# A nanobody against a DUF2922 domain protein

The target is a DUF2922 domain-containing protein from Synergistales, and the sequence used may be a single domain of it. The site spanned a strand (R16 to Y22), a helix (E30 to N42) and the loop after that helix (I44 to K47).

Target sequence: MKTLRLKFGTADGKNRTLSLRYARQDATEEEVRTAMQAIIDNNIFIKGLVSILGAELVETSVTTLIEE

Starting nanobody (VHH): QVQLVESGGGLVQPGGSLRLSCAASGSTYSYLLVGWYRQAPGKQRELVAHIESDGDTDYADSVKGRFTISRDNAKNTVYLQMNSLKPEDTAVYYCNEYGLIFGGGSARLVSGNESWGQGTQVTVSS

Backbone model:
């Protein structure tokens, strides 16, 4: 399981990061840019997002060394 | 493909409280947020609150401090607790969910507002 983190610029010159669960193994830059642009274009948040600043695909793994 | 069912509306006196529920069925896309909207007679539908997948919330100024949006992940349900209700809150309330679908080298933003349900009526009157 992975987390897709999307970083946007806001109209007031600050930034905002959205995080979502991502079930697919991989993501391409083109796919992620398309998603982020769609979020911007549809203005779905009370506070508006205006630019793409970056994106990360994050995975956490756990190795159990001891289990009693 | 997402089905959203609103419930919990009713008739209440000014100062009263109601709790709305938005049950989402079977979503398999990457979840962004769930929002509550309202539409009063003769007015356009407005976004009053939303909750993001990480639990962050935001509210329209007209309801801030009186309404609380929350999520129960076990029940796949989002709630809107409405306190200190005023006649101006009278409206049909709808919920909507936005998510992303990835595939074929692309992505799409999807929402349930293309298939808005009946909503749930909230009436605040003496």
């Amino acid at each position: 399981m992975k987390t897709l983190r999307l970083k946007f610029g806001t109209a007031d010159g600050k930034n905002r990061t959205l995080s979502l669960r991502y079930a697919r193994q991989d993501a391409t830059e083109e796919e992620v840019r398309t998603a982020m642009q769609a979020i911007i274009d549809n203005n779905i948040f009370i506070k508006g997002l205006v630019s793409i600043l970056g994106a990360e695909l994050v995975e956490t793994s756990v190795t159990t060394l001891i289990e009693e | 493909q997402v089905q959203l069912v609103e419930s919990g509306g009713g008739l209440v006196q000014p100062g009263g409280s109601l709790r709305l529920s938005c049950a989402a069925s079977g979503s398999t896309y990457s979840y962004l947020l769930v929002g509550w909207y309202r539409q009063a007679p003769g007015k356009q539908r407005e976004l009053v609150a939303h909750i993001e997948s990480d639990g962050d919330t935001d509210y329209a100024d007209s309801v801030k401090g009186r309404f609380t949006i929350s999520r129960d992940n076990a029940k796949n349900t989002v709630y809107l607790q409405m306190n200190s209700l005023k006649p101006e809150d009278t409206a049909v309330y709808y919920c909507n969910e936005y998510g992303l679908i990835f595939g074929g080298g692309s992505a799409r933003l999807v929402s349930g507002n293309e298939s808005w349900g009946q909503g749930t009526q909230v009436t605040v009157s003496s």

Residues are numbered sequentially along each chain, not by an antibody scheme. All structures were modeled, and every statement about binding is a prediction drawn from them, not a measurement. Each variant was built on the best design so far and compared with it. Residues belong to the nanobody unless marked as the target's.

## The target's helix and the I44 to K47 loop

L32I + L100F changed a CDR1 leucine that lay against target L20 and I39, and a CDR3 leucine on target A35 and I39. The variant was expected to be a weaker binder. I32 traded target L20 for I44, and F100 added target A38, but F102 lost target R24 and E31, and L109 lost target I44. The larger ring may have displaced its CDR3 neighbors, although neither substitution was tested alone.

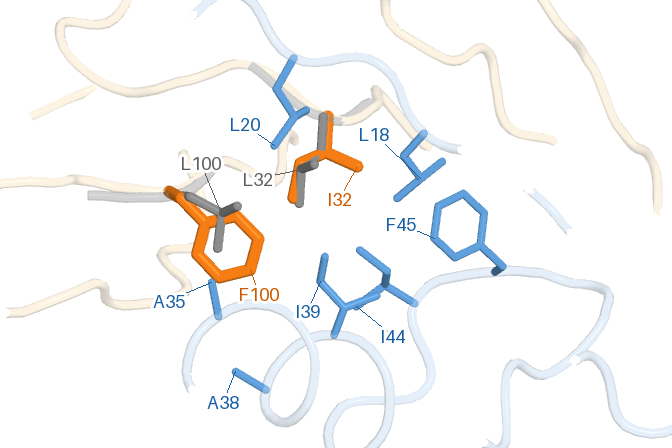
L32I + L100F near target L20, A35, I39 and I44, with old side chains in gray, new ones in orange and target residues in blue. Throughout, dashed lines are the polar contacts of just the one model drawn; the discussion ignores those that don't recur across predictions.

H50V replaced a CDR2 histidine that rested on target F45 and I46 and hydrogen-bonded to the I46 backbone. It was predicted to destabilize the complex. Valine kept only the nonpolar contact with target I46, and a new salt bridge from D56 to target R16 evidently did not compensate. Histidine probably suits this spot because it offers both a flat ring and a polar nitrogen.

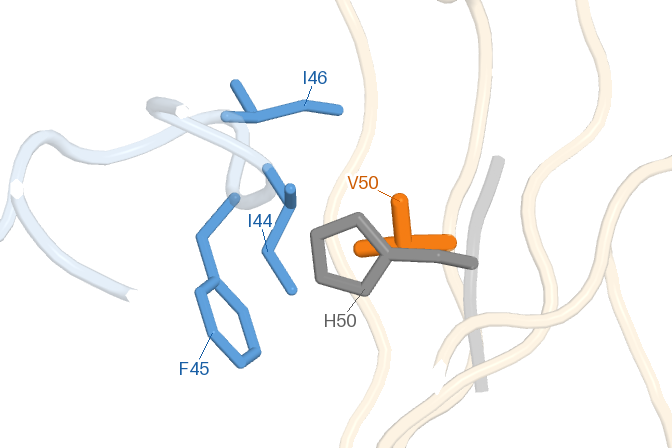
H50V beside target I44, F45 and I46.

Y59K altered a CDR2 residue that only grazed target I46. Predicted binding was essentially unchanged, and the starting design was kept. Lysine made equally little contact, suggesting that this position contributed little.

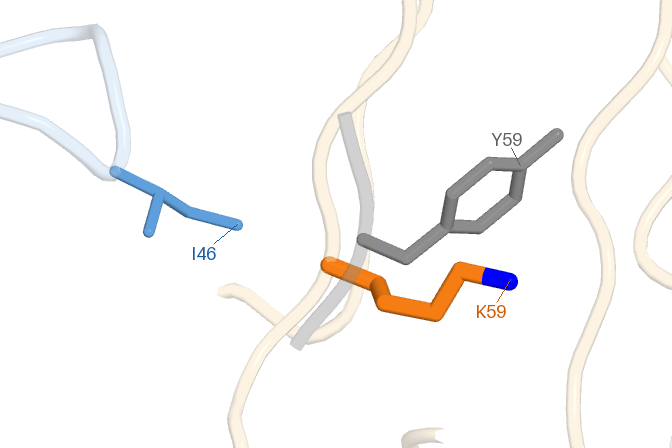
Y59K near target I46.

In D58N + F102I + S106P, the original D58 lay on target I46, and S106 brushed target E31 and T34. F102, in CDR3, reached across target L4, Y22, R24, E31 and A35. A weaker binder was expected from this combination. N58 retained its contact, while P106 had no steady partner. I102 touched target Y22, A27 and A35 and made a backbone hydrogen bond to Y22, but lost the other three contacts. Removing the broad ring is a plausible cause, though proline could also have constrained the loop.

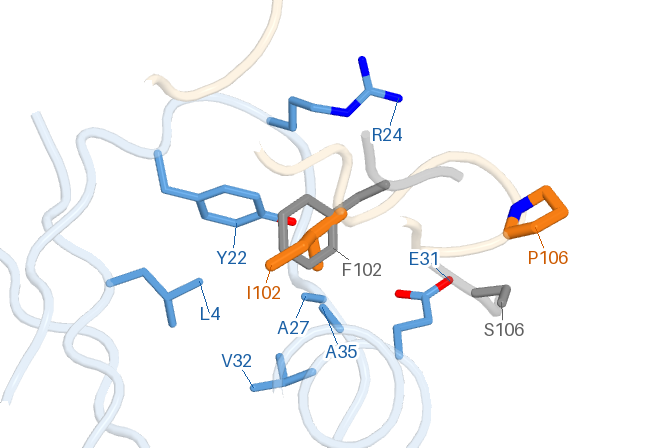
F102I and S106P near target L4, Y22, R24, A27, E31 and A35.

D58V + G103K again changed the aspartate on target I46, along with a CDR3 glycine that barely reached target R24 and E31. The pair was predicted to destabilize the complex severely. The model could not place the nanobody with confidence, so there were no reliable contacts to explain the loss.

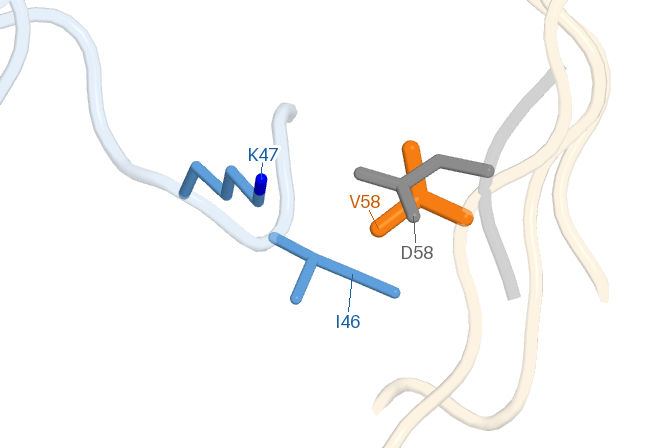
D58V with target I46 and K47.

## CDR1 and CDR3 contacts

S30V replaced a CDR1 serine that touched target L20 and hydrogen-bonded to the backbone of target R21. This variant was expected to be a stronger binder and became the best design so far. Valine gave up the hydrogen bond but stayed on target L20. A nonpolar side chain against that leucine was apparently worth more than the polar link.

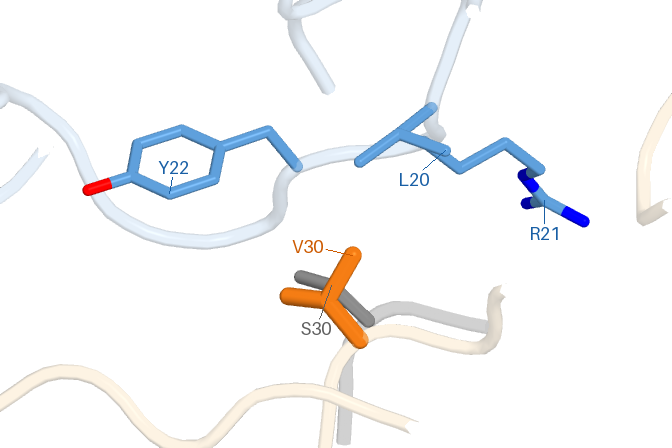
S30V beside target L20, R21 and Y22.

L33Y + G103S + S106K combined a change to the CDR1 leucine on target I44 and F45 with changes at two CDR3 positions that skimmed target E31. Together they were predicted to destabilize the complex. Y33 kept both contacts and added a hydrogen bond to the target I44 backbone. K106 met target T34, while S103 had no steady contact. These mostly added contacts do not explain the result.

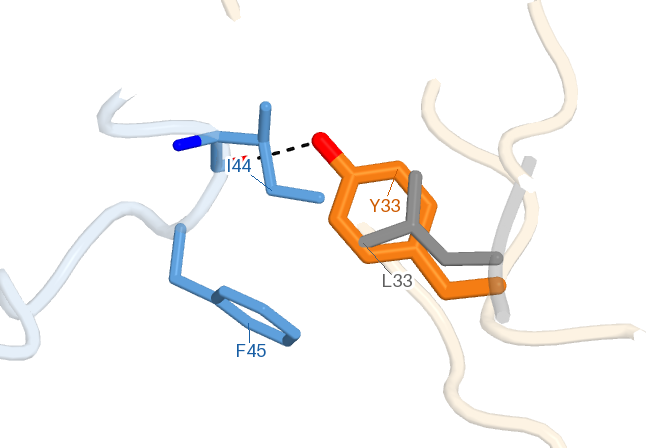
L33Y against target I44 and F45.

L33V + D58L + F102L involved three contact residues: L33 on target I44 and F45, D58 now on target I46 and K47, and F102 on target Y22, R24, E31 and A35. The variant was expected to be a much weaker binder. V33 no longer reached target F45, L58 lost target K47, and L102 shifted from target R24 and A35 toward A27 and V32. H50 also lost its hydrogen bond. Contacts had eroded in several places, so no one substitution could be blamed.

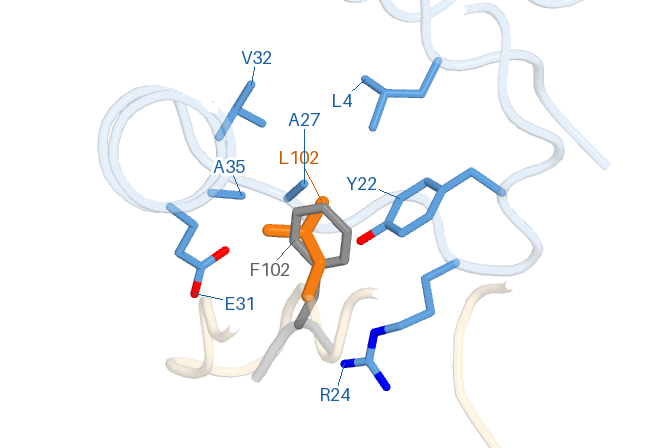
F102L among target Y22, R24, A27, E31, V32 and A35.

L100A shortened the leucine seated on target A35 and I39. On its own, it was predicted to destabilize the complex greatly. Alanine made no steady contact, F102 slipped off target R24 and E31, and A107 left target A35. L100 therefore seems to anchor CDR3 on the helix. F102 had lost the same contacts in the variant containing L100F, suggesting that the fit needs a side chain of about leucine's size.

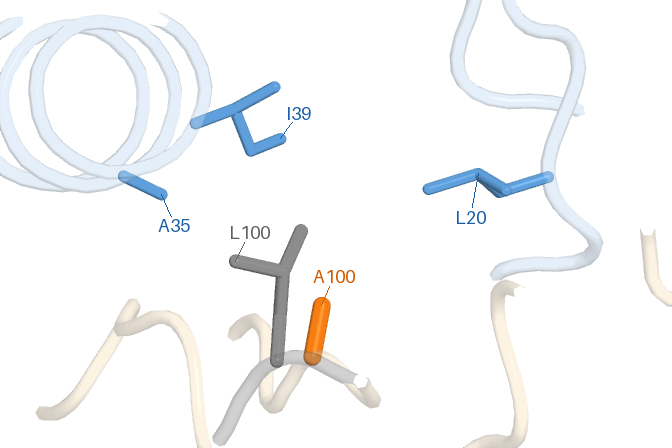
L100A near target L20, A35 and I39.

## Positions near target S19 and E31

D54Q changed a CDR2 aspartate with no steady target contact. The predicted stability of the complex stayed about the same, and the substitution was not kept. The longer glutamine reached target S19 and hydrogen-bonded to its backbone. An exposed bond like this may gain little because it replaces bonds to water.

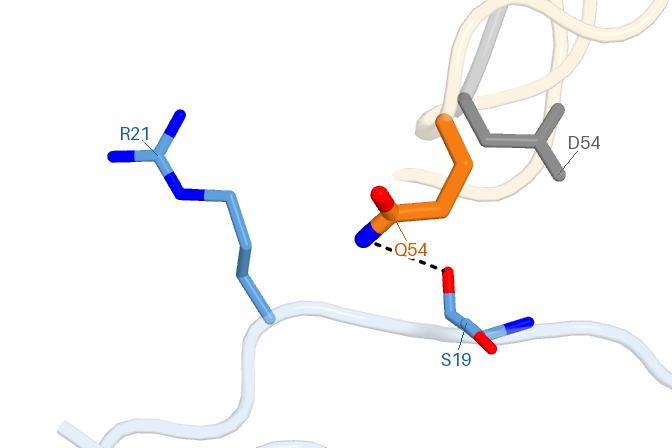
D54Q near target S19 and R21.

S106T added a methyl group to the serine that brushed target E31 and T34. The variant was expected to bind about as well as the best design so far, which remained in place. Threonine touched the same residues just as lightly, probably leaving the methyl little to bury against.

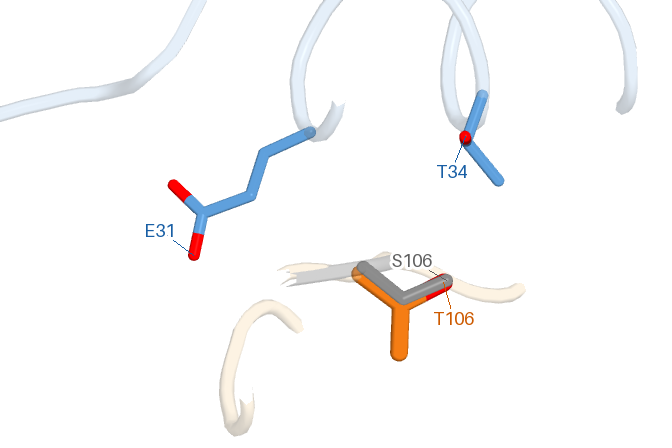
S106T near target E31 and T34.

## Contacts across the loop, helix and strand

H50N + G105I replaced the histidine on target F45 and I46, and a CDR3 glycine whose backbone hydrogen-bonded to target E31. The expectation was a far weaker binder. N50 bonded to the backbones of target I44 and I46 but, like V50, lost target F45. I105 lost the bond to target E31, and F102 and A107 both shed contacts. Either the missing ring or a bulky residue in the CDR3 loop could have been responsible.

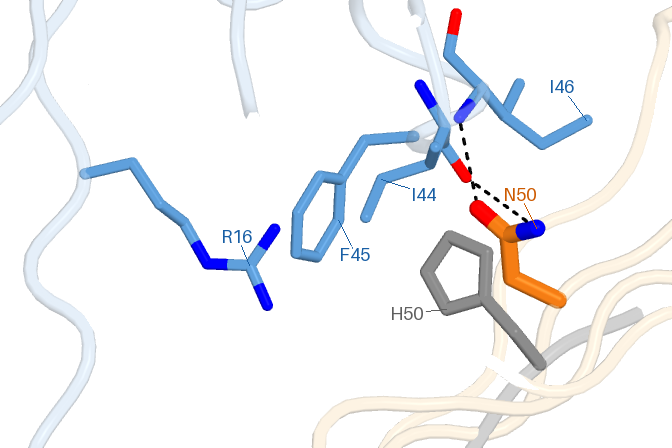
H50N with target R16, I44, F45 and I46.

L33N + F102Y added polar groups at the leucine on target I44 and F45 and at the ring lying between target Y22 and A35. This was predicted to destabilize the complex sharply, and no trustworthy binding pose emerged. Burying polar groups against nonpolar surfaces is generally costly, but here that explanation remains a guess.

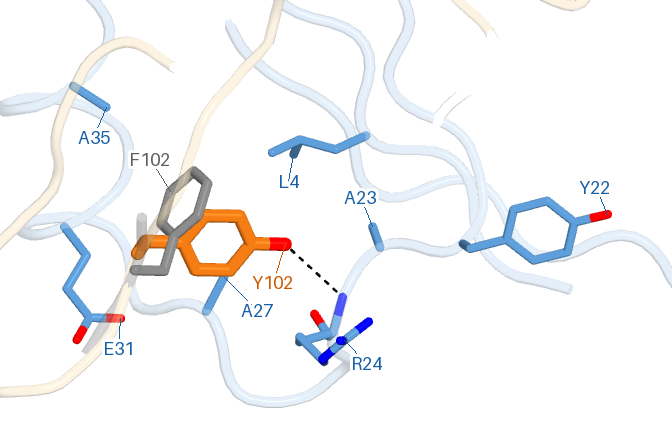
F102Y among target L4, Y22, R24, E31 and A35.

V30E put a charge in place of the valine on target L20. It was expected to give a weaker binder. The glutamate left target L20 and only skimmed target R21, Y22 and A23, forming no salt bridge. Together with S30V, this suggests that position 30 favors a compact nonpolar side chain.

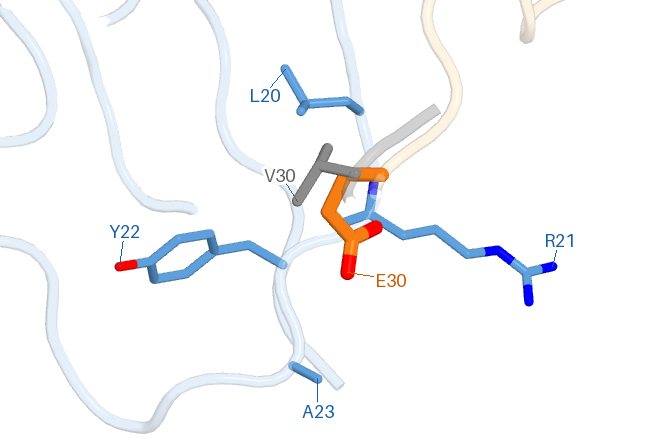
V30E near target L20, R21, Y22 and A23.

Y31D + E52F + G105A changed a CDR1 tyrosine that grazed target L20, the glycine bonded to target E31, and a CDR2 glutamate. That glutamate formed a salt bridge with target R16 and lay on target F45. A large destabilization of the complex was predicted. F52 contacted target R16, L18 and F45 but could not pair charges, although D56 picked up a salt bridge to target R16. A105 lost the backbone bond, and D31 remained marginal. The loss of the E52 salt bridge and of the glycine's bond may both have mattered.

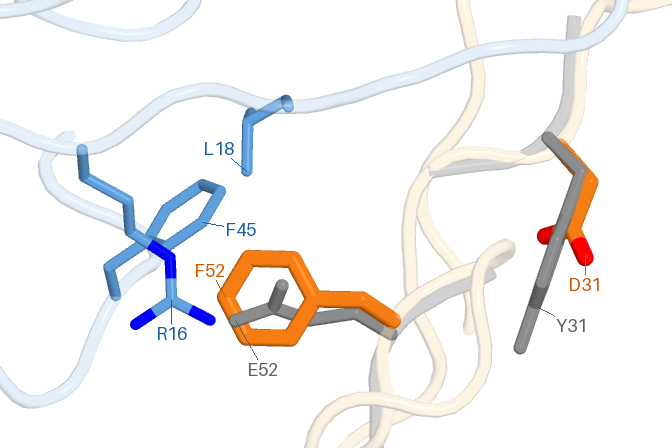
E52F and Y31D near target R16, L18 and F45.

## Along the target strand and its neighboring patch

S53N altered a CDR2 serine that by then only lightly touched target S19 and L20. No real change in binding was predicted, and it was not carried forward. Asparagine hydrogen-bonded to the target S19 backbone, which, as with D54Q, seemed to add little.

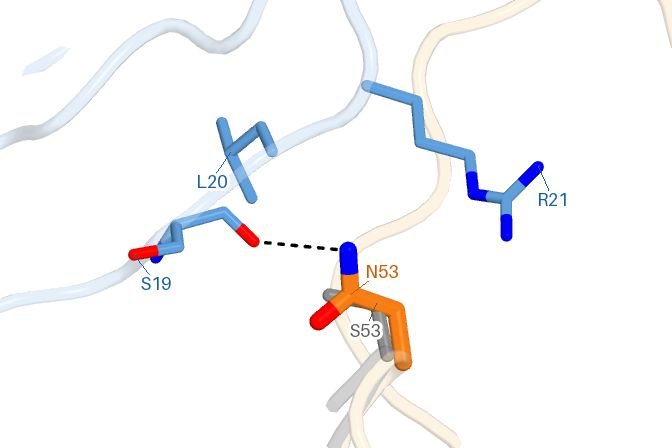
S53N beside target S19, L20 and R21.

Y31K + D54Q + S106T changed the tyrosine grazing target L20, the aspartate with no steady partner, and the serine near target E31 and T34. The combination was predicted to stabilize the complex, and all three substitutions were carried forward. Q54 lay against target S19, while K31 and T106 made only slight contact. D54Q and S106T had each been neutral alone, which points to Y31K or a combined effect. The contacts offered no clear explanation.

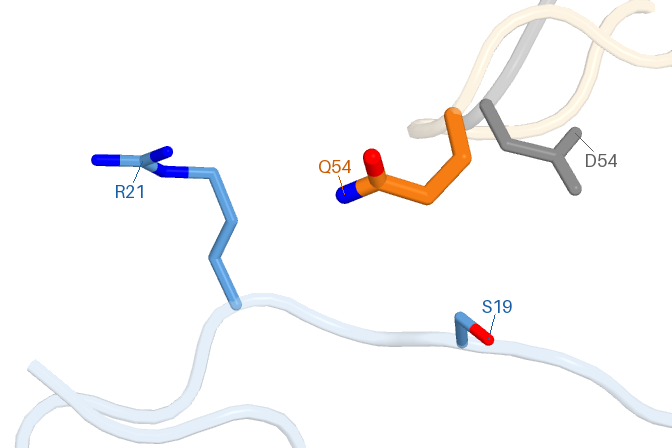
D54Q with target S19 and R21.

L32I + Y98F changed the leucine on target L20 and I39 and a CDR3 tyrosine on target I44. The variant was expected to be a stronger binder and became the best design so far. I32 kept both contacts and added target I44 and F45. F98 stayed on target I44, while G105 lost its hydrogen bond. Wider nonpolar packing and removal of a hydroxyl beside target I44 may both have helped. L32I had earlier fared worse alongside L100F, so its value may depend on its neighbors.

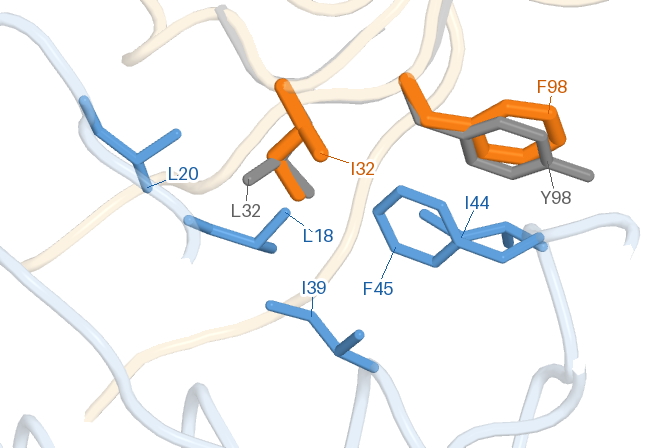
L32I + Y98F near target L18, L20, I39, I44 and F45.

## The resulting design

The best design overall carried S30V + Y31K + L32I + D54Q + Y98F + S106T. It was expected to be a much stronger binder than the starting nanobody, and its interface was modeled with confidence.

Final sequence: QVQLVESGGGLVQPGGSLRLSCAASGSTYVKILVGWYRQAPGKQRELVAHIESQGDTDYADSVKGRFTISRDNAKNTVYLQMNSLKPEDTAVYYCNEFGLIFGGGTARLVSGNESWGQGTQVTVSS

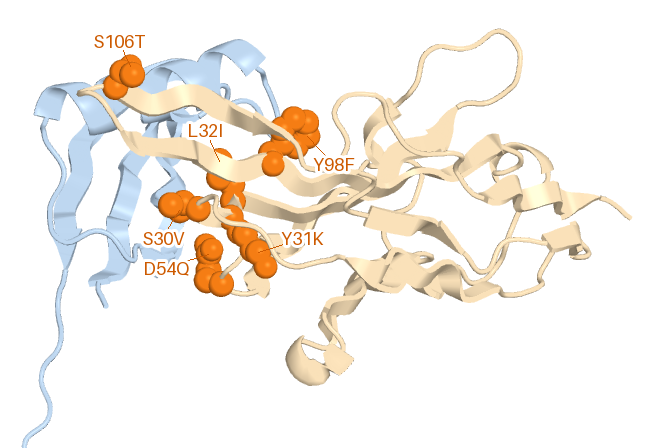
The final complex, with the target in pale blue, the nanobody in pale orange and side chains that differ from the start as orange spheres.

## What the predictions favor against this target

The predictions favored nonpolar coverage of target L20, A35, I39, I44 and F45. In the final design this came from compact aliphatic residues in CDR1 (V30, I32 and L33), together with F98 and L100 in CDR3. Framework L47 and CDR3 A107 and L109 extended the coverage. The clearest single-substitution evidence was for valine at 30 and leucine at 100.

H50 was favored for combining packing on target F45 with a hydrogen bond to the target I46 backbone. F102 spanning target Y22 to A35, E52 paired with target R16, D58 on target I46, and the glycines at 103 and 105 also look worth keeping. Every variant that replaced them fared worse, though always with other substitutions present.

The predictions argued against shrinking L100, placing an acidic residue at 30 or swapping H50 for a small aliphatic residue. Less certainly, they disfavored a bulky ring at 100 and polar side chains at 33. Positions 53, 54, 59 and 106 tolerated the single substitutions tried, but extra hydrogen bonds to target S19 brought no predicted gain by themselves.